Reading a bacterial deaminase interface, one variant at a time

The target is a deaminase from Bacteria, possibly a single domain of the full protein.

Target sequence: MANLELINPKSAPKPVGPYSTAVVLNNGFLFLSGQIAIDPKTGEMKGENVKEQAEVIFLNILNILNELGYKKEDIFKCVVYLKKMSDFKDMNSVYESFFEGHKPVRTTVEVSNLPKDALVEIEISAYKG

Starting binder sequence: EEEEEEEEKVRRALFLAILYLYRNGPSGSVSKEDLRDAYEVALSSNSKEAMAAAKKLVKRFLEELERRRRRR

Folding the sequences together gives this model.
């Protein structure tokens, strides 16, 4: 019996490498690959600063969740990767607006580089059951 | 600088409107697809026309929300 489904959602940017965008477990867990600010229609990076990039990322995540039957309140964990920790306050502003009082567990770290020179990458995990 | 703040306000209003529709479902003639299209255009263009169109869409969205609240 299959315990998981690897999915490249229609509403998500196409993977540019050997990975899937999402995995759904038969018990209701969902894990997404880390998201960067790519326009799913054109495949191009969007946003000139961390706020704009975070907005695009969260809109993409929301589209993916909706396509897969999840709500943002089903997100229980976020990992935020920042190119510069000095962008934390701006990233957090968008993050707070997105979640509106829902408070997943969270890790935020600074990294040496991100794909496509992104300023931020966000990885979410969700559960419904 | 003043123009950039106005553009940011419009873009953020579109972002919040999209979030609202995902949470609450359709609320009138303005769809989340319409709002996302306007958001993407506003993000990649600084044109006066794109910004005016985005503002008009946000205004229509808010007016439809106001009408729903009054009707209960």
């Amino acid at each position: 019996m299959a315990n998981l489904e690897l999915i490249n959602p229609k509403s998500a940017p196409k993977p540019v490498g050997p990975y899937s965008t999402a995995v759904v477990l038969n018990n209701g867990f969902l894990f997404l690959s880390g998201q960067i600010a790519i326009d799913p229609k054109t495949g191009e990076m969007k946003g000139e600063n961390v706020k704009e990039q975070a907005e695009v990322i969260f809109l993409n995540i929301l589209n993916i969740l909706n396509e897969l039957g999840y709500k943002k309140e089903d997100i229980f964990k976020c990992v935020v990767y920042l190119k510069k920790m000095s962008d934390f306050k701006d990233m957090n502003s968008v993050y707070e607006s997105f979640f509106e009082g829902h408070k997943p567990v969270r890790t935020t770290v600074e990294v040496s580089n991100l794909p496509k020179d992104a300023l931020v990458e966000i990885e979410i995990s969700a559960y419904k059951g | 600088e003043e123009e950039e703040e106005e553009e940011e306000k419009v873009r953020r209003a579109l972002f919040l409107a999209i979030l609202y529709l995902y949470r609450n479902g359709p609320s009138g003639s303005v769809s989340k697809e319409d709002l996302r299209d306007a958001y993407e255009v506003a993000l990649s263009s600084n044109s006066k026309e794109a910004m005016a169109a985005a503002k008009k869409l946000v205004k229509r969205f808010l007016e439809e929300l106001e009408r729903r609240r009054r009707r209960r």

Every structure and every verdict on binding below is computed; nothing here has been measured.

Q: Would one anticipate the R12E/Y22R variant to bind the target less well than the template, here the starting design?

A: Yes, the predicted binding is much weaker, so the template stays as it is. Both residues sit on helix 1 of the binder. R12 only grazes the target's E55, S93 and S97, while Y22 packs against L62, N63 and N66 and hydrogen-bonds to N63. The variant has no dependable predicted pose, so its new contacts can't be read. A likely contributor is E12, which brings a negative charge towards the target's E55, but the two substitutions aren't separated.

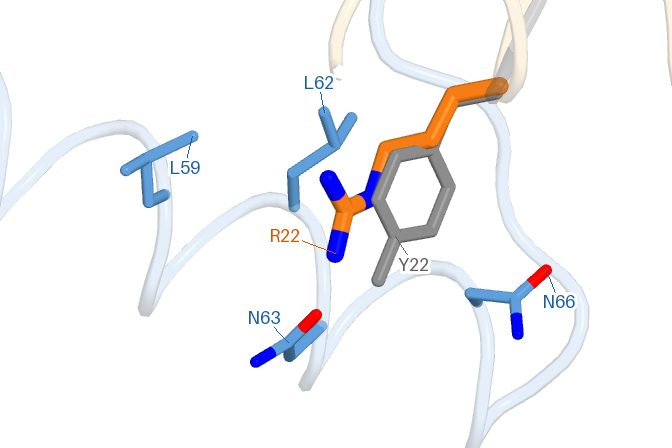
Y22R, with the old side chain in gray, the new one in orange and the target's L59, L62, N63 and N66 in blue, laid onto the earlier design's pose. Throughout, dashed lines are the polar contacts of just the one model drawn; the text counts only contacts that most of the models share.

Q: Explain what I18H/Y39I does to the predicted binding of the binder.

A: It is predicted to impair binding badly, and the template is kept. In the template, I18 on helix 1 rests on the target's L59. Y39 on helix 2 hydrogen-bonds to E55 and packs over E55, V56 and L59. The model can't place the variant with confidence. One plausible reason is that the swap puts polarity and grease in the wrong places: histidine faces a leucine, and isoleucine can't replace tyrosine's hydrogen bond. Which substitution hurts more is unknown.

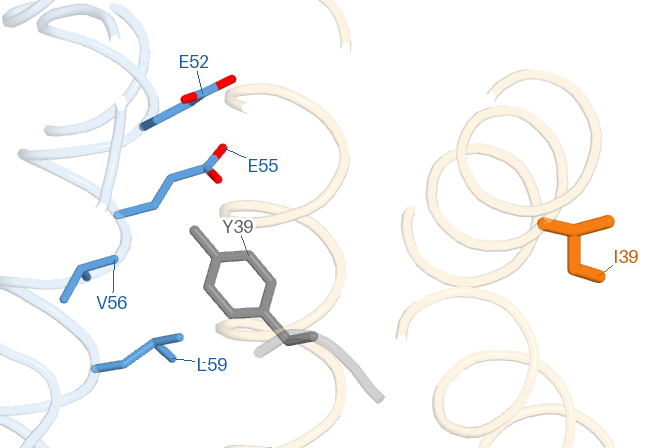
Y39I beside the target's E52, E55, V56 and L59, laid onto the earlier design's pose.

Q: Could R11K/K32N cost the binder some of its predicted grip on the target?

A: Yes, the modelled grip loosens a great deal, and the template stands. R11, on helix 1, packs on the target's E52 and forms salt bridges with both E52 and E55. K32, on helix 2, has no steady contact with the target. Lysine keeps the positive charge at position 11, but its single amine may serve two acids less well than arginine's broader group. That is only an inference, since K32N came along too and no reliable pose exists to check it.

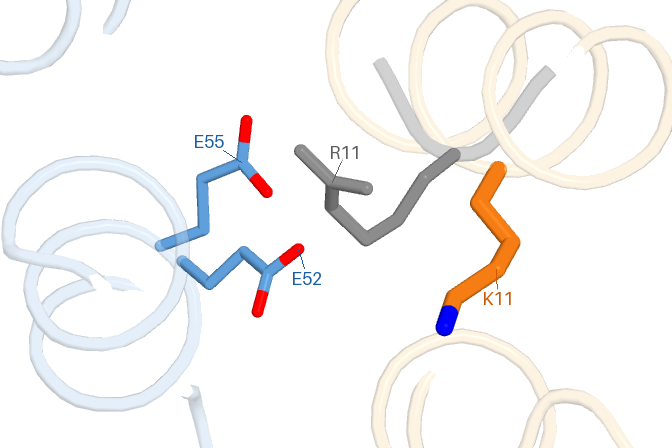
R11K facing the target's E52 and E55.

Q: Is predicted binding gained or reduced with R12P/F15H?

A: Reduced, and by a large margin; the template carries on unchanged. F15 is a helix 1 residue buried among the target's E55, F58, L59, V94 and F98, with R12 three residues earlier at the edge. The variant's placement is too uncertain to interpret. Both substitutions are suspect: proline tends to disrupt a helix, and histidine is more polar than the phenylalanine it replaces in a greasy spot. The result can't be divided between them.

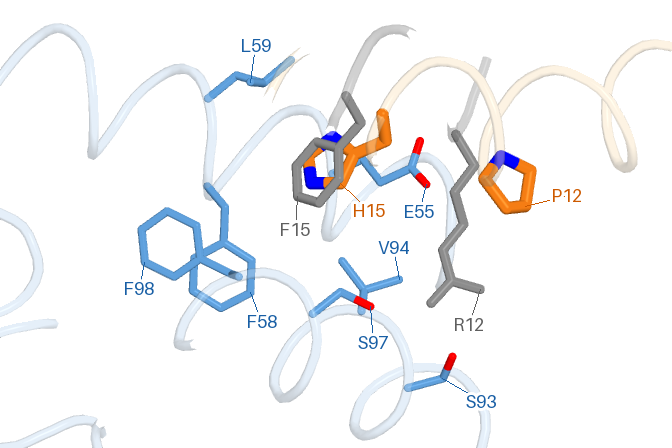
F15H and R12P near the target's E55, F58, L59, S93, V94, S97 and F98, laid onto the earlier design's pose.

Q: Is R23K something I'd regret ordering, going by predicted binding?

A: Probably; modelled binding gets far worse, and the template is retained. R23 lies towards the end of helix 1 and makes no steady contact with the target in this template. Lysine keeps the positive charge, so the change looks mild on paper, yet the variant can't be placed reliably on the target. The contacts don't explain why.

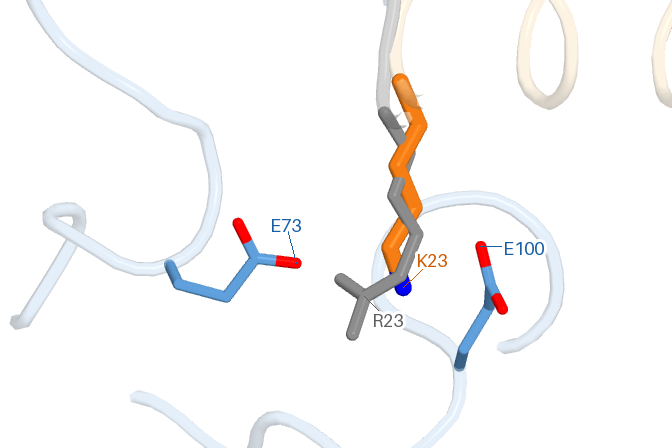
R23K with the target's E73 and E100.

Q: Is the S45D variant predicted to be a poorer binder of the target than the template?

A: Yes, a much poorer binder by prediction, so S45 stays. This serine is at the end of helix 2 and has no steady contact with the target. Aspartate adds a negative charge in the neighbourhood of the target's E48, and repulsion there may be part of the trouble. With no trustworthy pose for the variant, that remains a guess.

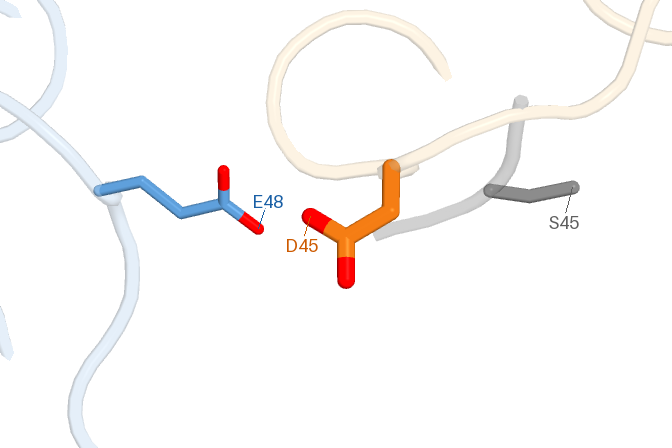
S45D near the target's E48, laid onto the earlier design's pose.

Q: Would one anticipate the Y22L/E40A variant to bind the target less well than the template?

A: Yes, the predicted binding is far weaker, and neither substitution is kept. Y22 packs on the target's L62, N63 and N66 and hydrogen-bonds to N63. E40, on helix 2, sits uncomfortably close to the target's D39, another acid. Alanine should relieve that repulsion, so suspicion falls more on position 22, where leucine stays greasy but can't make a side-chain hydrogen bond. The pair was tested together and yields no clear pose, so this is tentative.

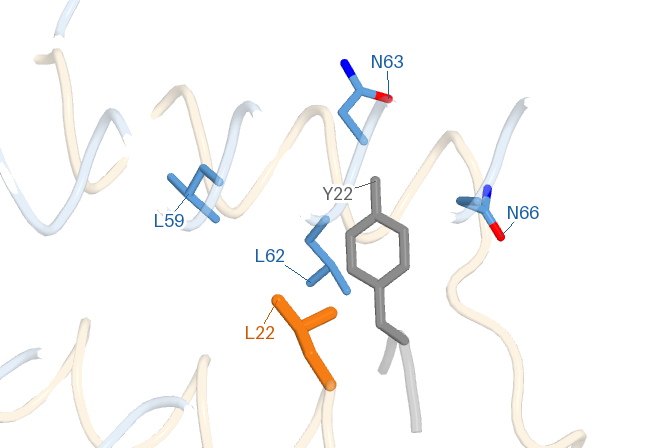
Y22L next to the target's L59, L62, N63 and N66.

Q: Explain what L19V/E40D does to the predicted binding of the binder.

A: It is predicted to enhance binding, and both substitutions go into the template. L19, on helix 1, packs on the target's F98. The smaller V19 keeps that contact and also reaches the target's L62. At position 40, aspartate replaces glutamate but remains an acid close to the target's D39, so that mismatch persists. The extra greasy contact at V19 may account for the gain, though the two changes weren't tested apart.

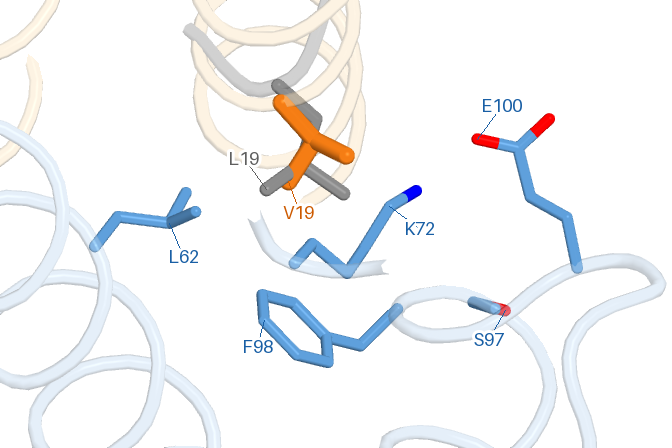
L19V among the target's L62, K72, S97, F98 and E100.

Q: Could L14I cost the binder some of its predicted grip on the target?

A: Yes, the modelled grip loosens severely, and L14 is retained. This helix 1 residue has no steady contact with the target, and isoleucine is just as greasy and about the same size. Nothing at the interface accounts for the loss. The different shape of isoleucine may upset packing within the binder itself, but the contacts can't confirm it.

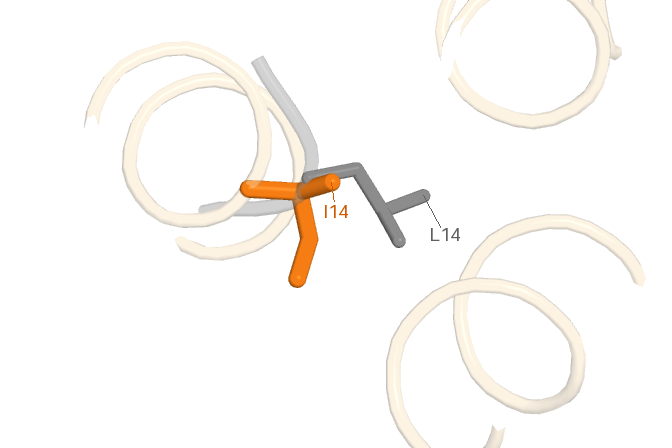
L14I, with no target residue close enough to be drawn.

Q: Is predicted binding gained or reduced with L16K?

A: Neither; it's about unchanged, and the template keeps L16. This helix 1 leucine packs on the target's S97, while K16 only brushes it. Elsewhere F15 picks up S97, V19 packs on the target's K72, and the binder's D40 is no longer close to the target's D39, but L43 loses its packing on the target's K46. The likely reading is that small gains and losses cancel. S97 is a small polar residue, so a leucine there may not be worth much.

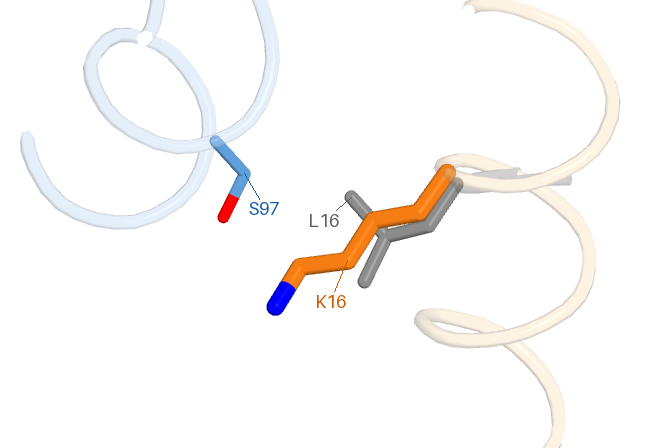
L16K beside the target's S97.

Q: Is N46K something I'd regret ordering, going by predicted binding?

A: No, it improves modelled binding, and the lysine joins the template. The binder's N46 is in the loop after helix 2 and has no steady contact with the target. Lysine there forms salt bridges with the target's E48 and E52. This is a single substitution, so the gain belongs to it, and the likely reason is simple: a positive charge now meets two acids that asparagine left unanswered.

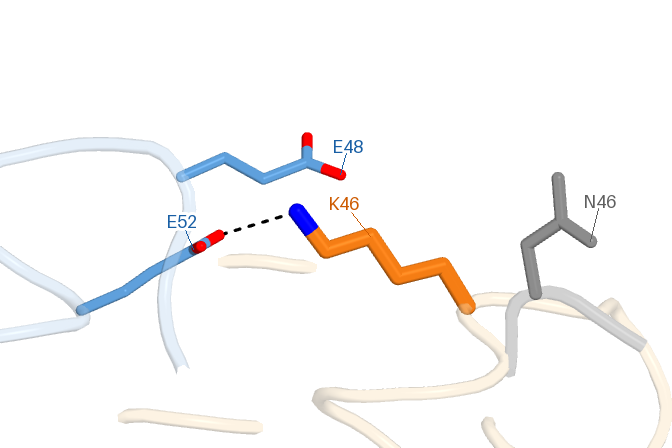
N46K reaching the target's E48 and E52.

Q: Is the R12Y/F15K variant predicted to be a poorer binder of the target than the template?

A: Yes, a far poorer binder by prediction, and the template is left alone. R12 now does more than it did in the starting design: it forms a salt bridge with the target's E55, packs on V94 and hydrogen-bonds to S97. F15 still fills the greasy site formed by E55, F58, L59, V94 and F98. A lysine charge in that site is a plausible cause of the collapse, but R12 changed as well, and the variant has no firm pose.

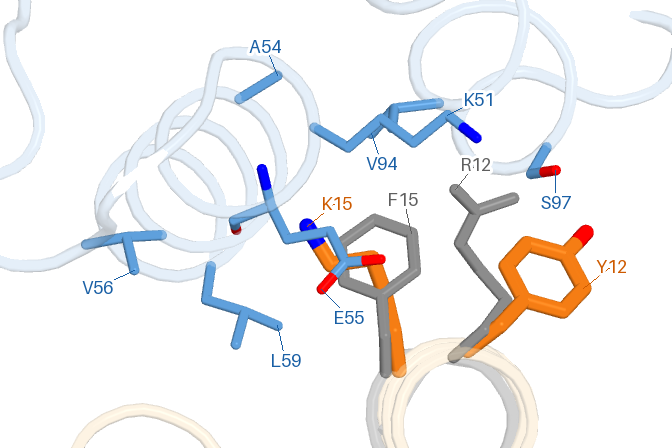
R12Y and F15K around the target's K51, A54, E55, V56, L59, V94 and S97, laid onto the earlier design's pose.

Q: Would one anticipate the R72Q variant to bind the target less well than the template?

A: No, the predicted binding is comparable, so the template doesn't change. R72 is the binder's final residue, in a loop, and neither it nor Q72 steadily touches the target. The one shift is on helix 1, where the binder's E7 comes close to the target's E52, acid against acid. Losing a charge this far from the interface seems to matter little.

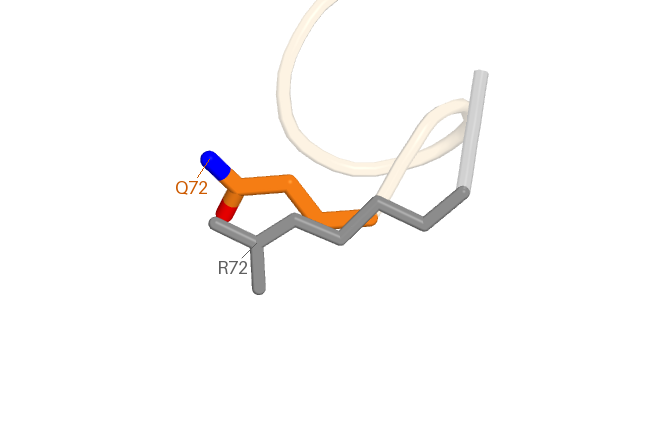
R72Q, with no target residue close enough to be drawn.

Q: Explain what L16K does to the predicted binding of the binder, now that the template carries the N46K substitution.

A: It leaves predicted binding about unchanged, as it did in the earlier template, and L16 is kept. Again leucine's packing on the target's S97 fades to a light touch, and again F15 picks up S97. That exchange may be why the substitution costs so little.

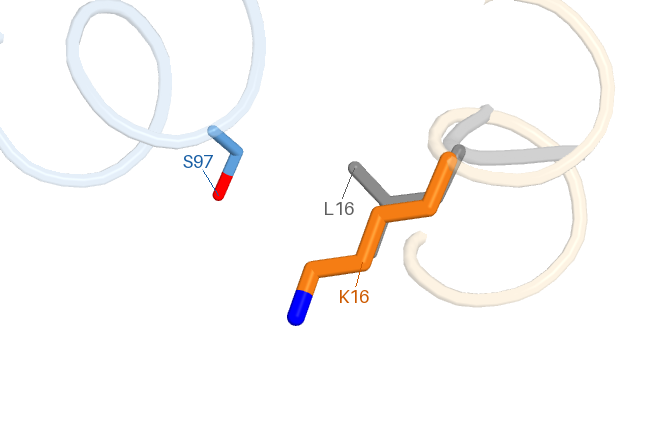
L16K beside the target's S97, in the template with N46K.

Q: Could R23K/F61Y cost the binder some of its predicted grip on the target?

A: No, the modelled grip stays about as before, and the template is unchanged. R23 now has a salt bridge with the target's E73 but also sits near the like-charged K72. K23 loses both and just grazes the target's E100, so an attraction and a repulsion may cancel. F61, on helix 3, touches nothing on the target before or after. R23K failed badly by prediction in the starting design, so the surrounding design, or F61Y, evidently matters.

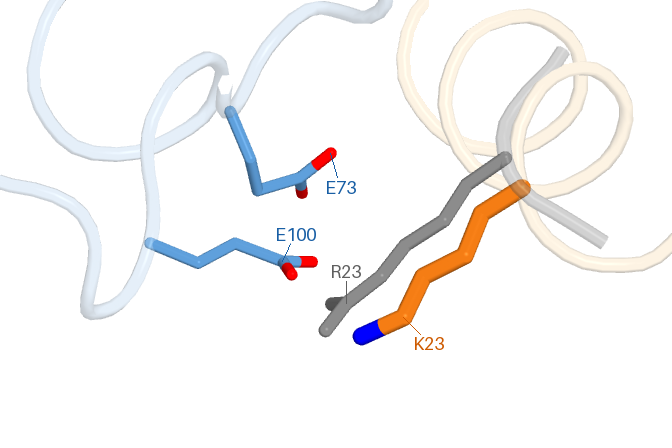
R23K with the target's E73 and E100, in the later template.

Q: Is predicted binding gained or reduced with R12S/V30I?

A: Neither; it's about the same, and the template keeps R12 and V30. The short S12 gives up the salt bridge with the target's E55, the packing on V94 and the hydrogen bond to S97, leaving a faint touch on E55. V30, in a loop, makes no steady contact either way. Serine is small and uncharged, so it may lose attraction without adding a clash.

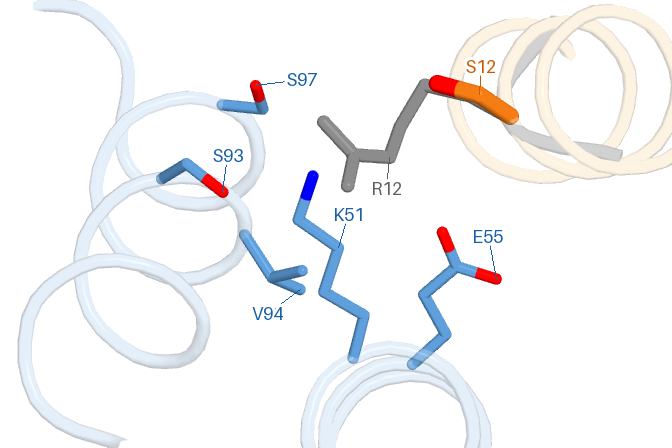
R12S near the target's K51, E55, S93, V94 and S97.

Q: Is Y22N/R69K something I'd regret ordering, going by predicted binding?

A: Not really; modelled binding is about unchanged, and the template stays put. N22 loses much of tyrosine's packing but still rests on the target's L62, and it hydrogen-bonds to N66 instead of N63. Asparagine's polar side chain probably suits this asparagine-rich edge well enough to make up for the missing ring. R69, on helix 3, doesn't steadily touch the target, and nor does K69.

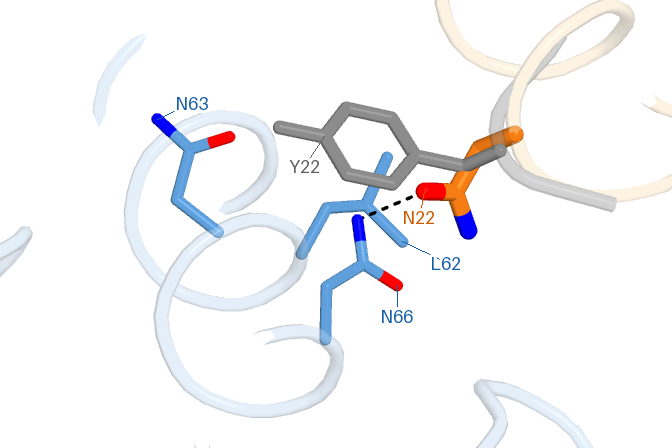
Y22N against the target's L62, N63 and N66.

Q: Is the R67E variant predicted to be a poorer binder of the target than the template?

A: No, an equivalent binder by prediction, and R67 is kept. This helix 3 residue has no steady contact with the target, and neither does its replacement. Even a full reversal of charge makes little difference, probably because it happens away from the interface. The binder's E7 does drift close to the target's E52, an unfavorable pairing that comes at no visible cost in the prediction.

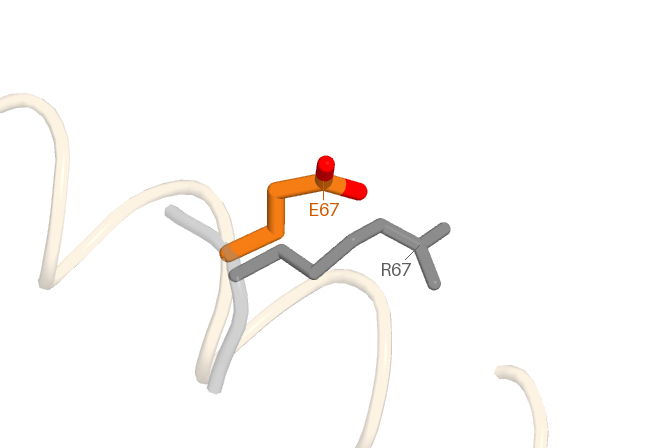
R67E, with no target residue close enough to be drawn.

Q: Would one anticipate the E1S/L16K variant to bind the target less well than the template?

A: No; the predicted binding is better, and both substitutions are carried forward. E1, at the very start of the chain, has no steady contact with the target, and neither does S1. K16 trades packing on the target's S97 for a light touch, F15 gains S97, and R23 is no longer crowded by the target's K72. L16K alone made no real difference in this same template, so the gain seems to need E1S, either by itself or in combination. The contacts don't show how.

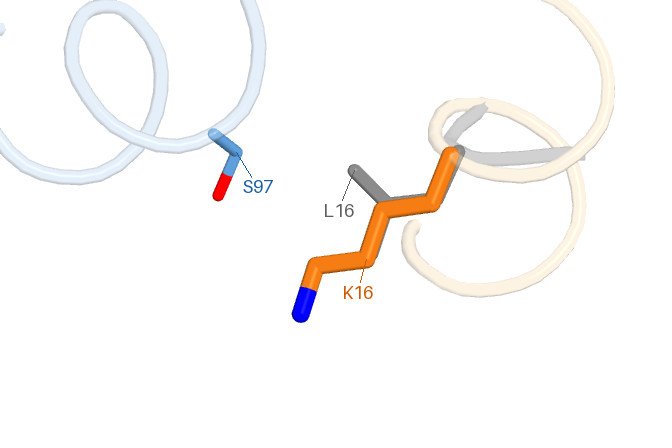
L16K beside the target's S97, in the variant that also carries E1S.

That variant is the best design overall, predicted to bind far better than the starting one. It differs from the start by E1S, L16K, L19V, E40D and N46K.

Final binder sequence: SEEEEEEEKVRRALFKAIVYLYRNGPSGSVSKEDLRDAYDVALSSKSKEAMAAAKKLVKRFLEELERRRRRR

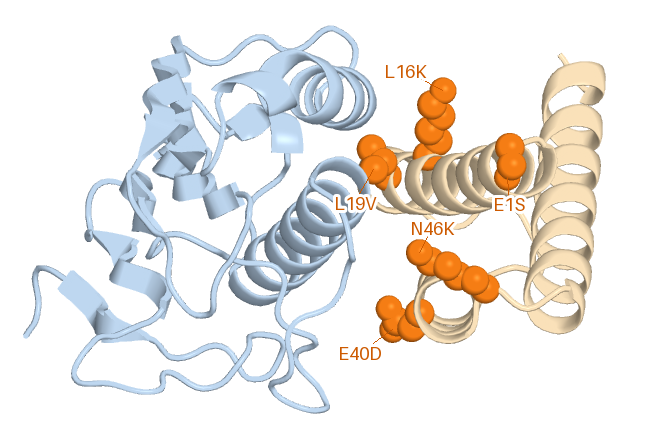
The whole final complex, with the target in pale blue, the binder in pale orange and the side chains that differ from the start as orange spheres.

What does this target want from a binder? The predictions favor a greasy stripe along helix 1, flanked by positive charge. F15 is at its center, among the target's F58, L59, V94 and F98. Both variants that put a polar or charged residue there failed by prediction, though R12 changed each time, so keeping an aromatic is sensible but not proven essential. I18 on the target's L59 and V19 on its L62 and F98 extend the stripe with compact aliphatic side chains. On helix 2, Y39 adds an aromatic ring and a hydrogen bond to the target's E55.

The target's acids, E48, E52, E55 and E73, call for positive partners. The binder's K46 is the clearest case, because that substitution was tried alone and came out ahead in the predictions. R11 bridges the target's E52 and E55, and its one replacement, by lysine, failed alongside K32N. R12 and R23 also pair with acids, yet each has a tolerated replacement in the later template, so they look useful rather than indispensable. Where the target is basic, the pattern flips: the binder's E8 meets the target's K51, and its D37 meets K41.

Position 22 favors a side chain that can hydrogen-bond beside the target's N63 and N66. Tyrosine and asparagine both serve, while leucine and arginine failed in company with other changes. Position 16 is forgiving.

As for what to avoid, the predictions disfavor extra negative charge near the target's acids, as perhaps with S45D and R12E, and the binder's E7 still sits awkwardly close to the target's E52 in the final design. They also warn against assuming that a residue without target contacts is free to change: L14I failed badly, while changes at R67 and R72 passed almost unnoticed.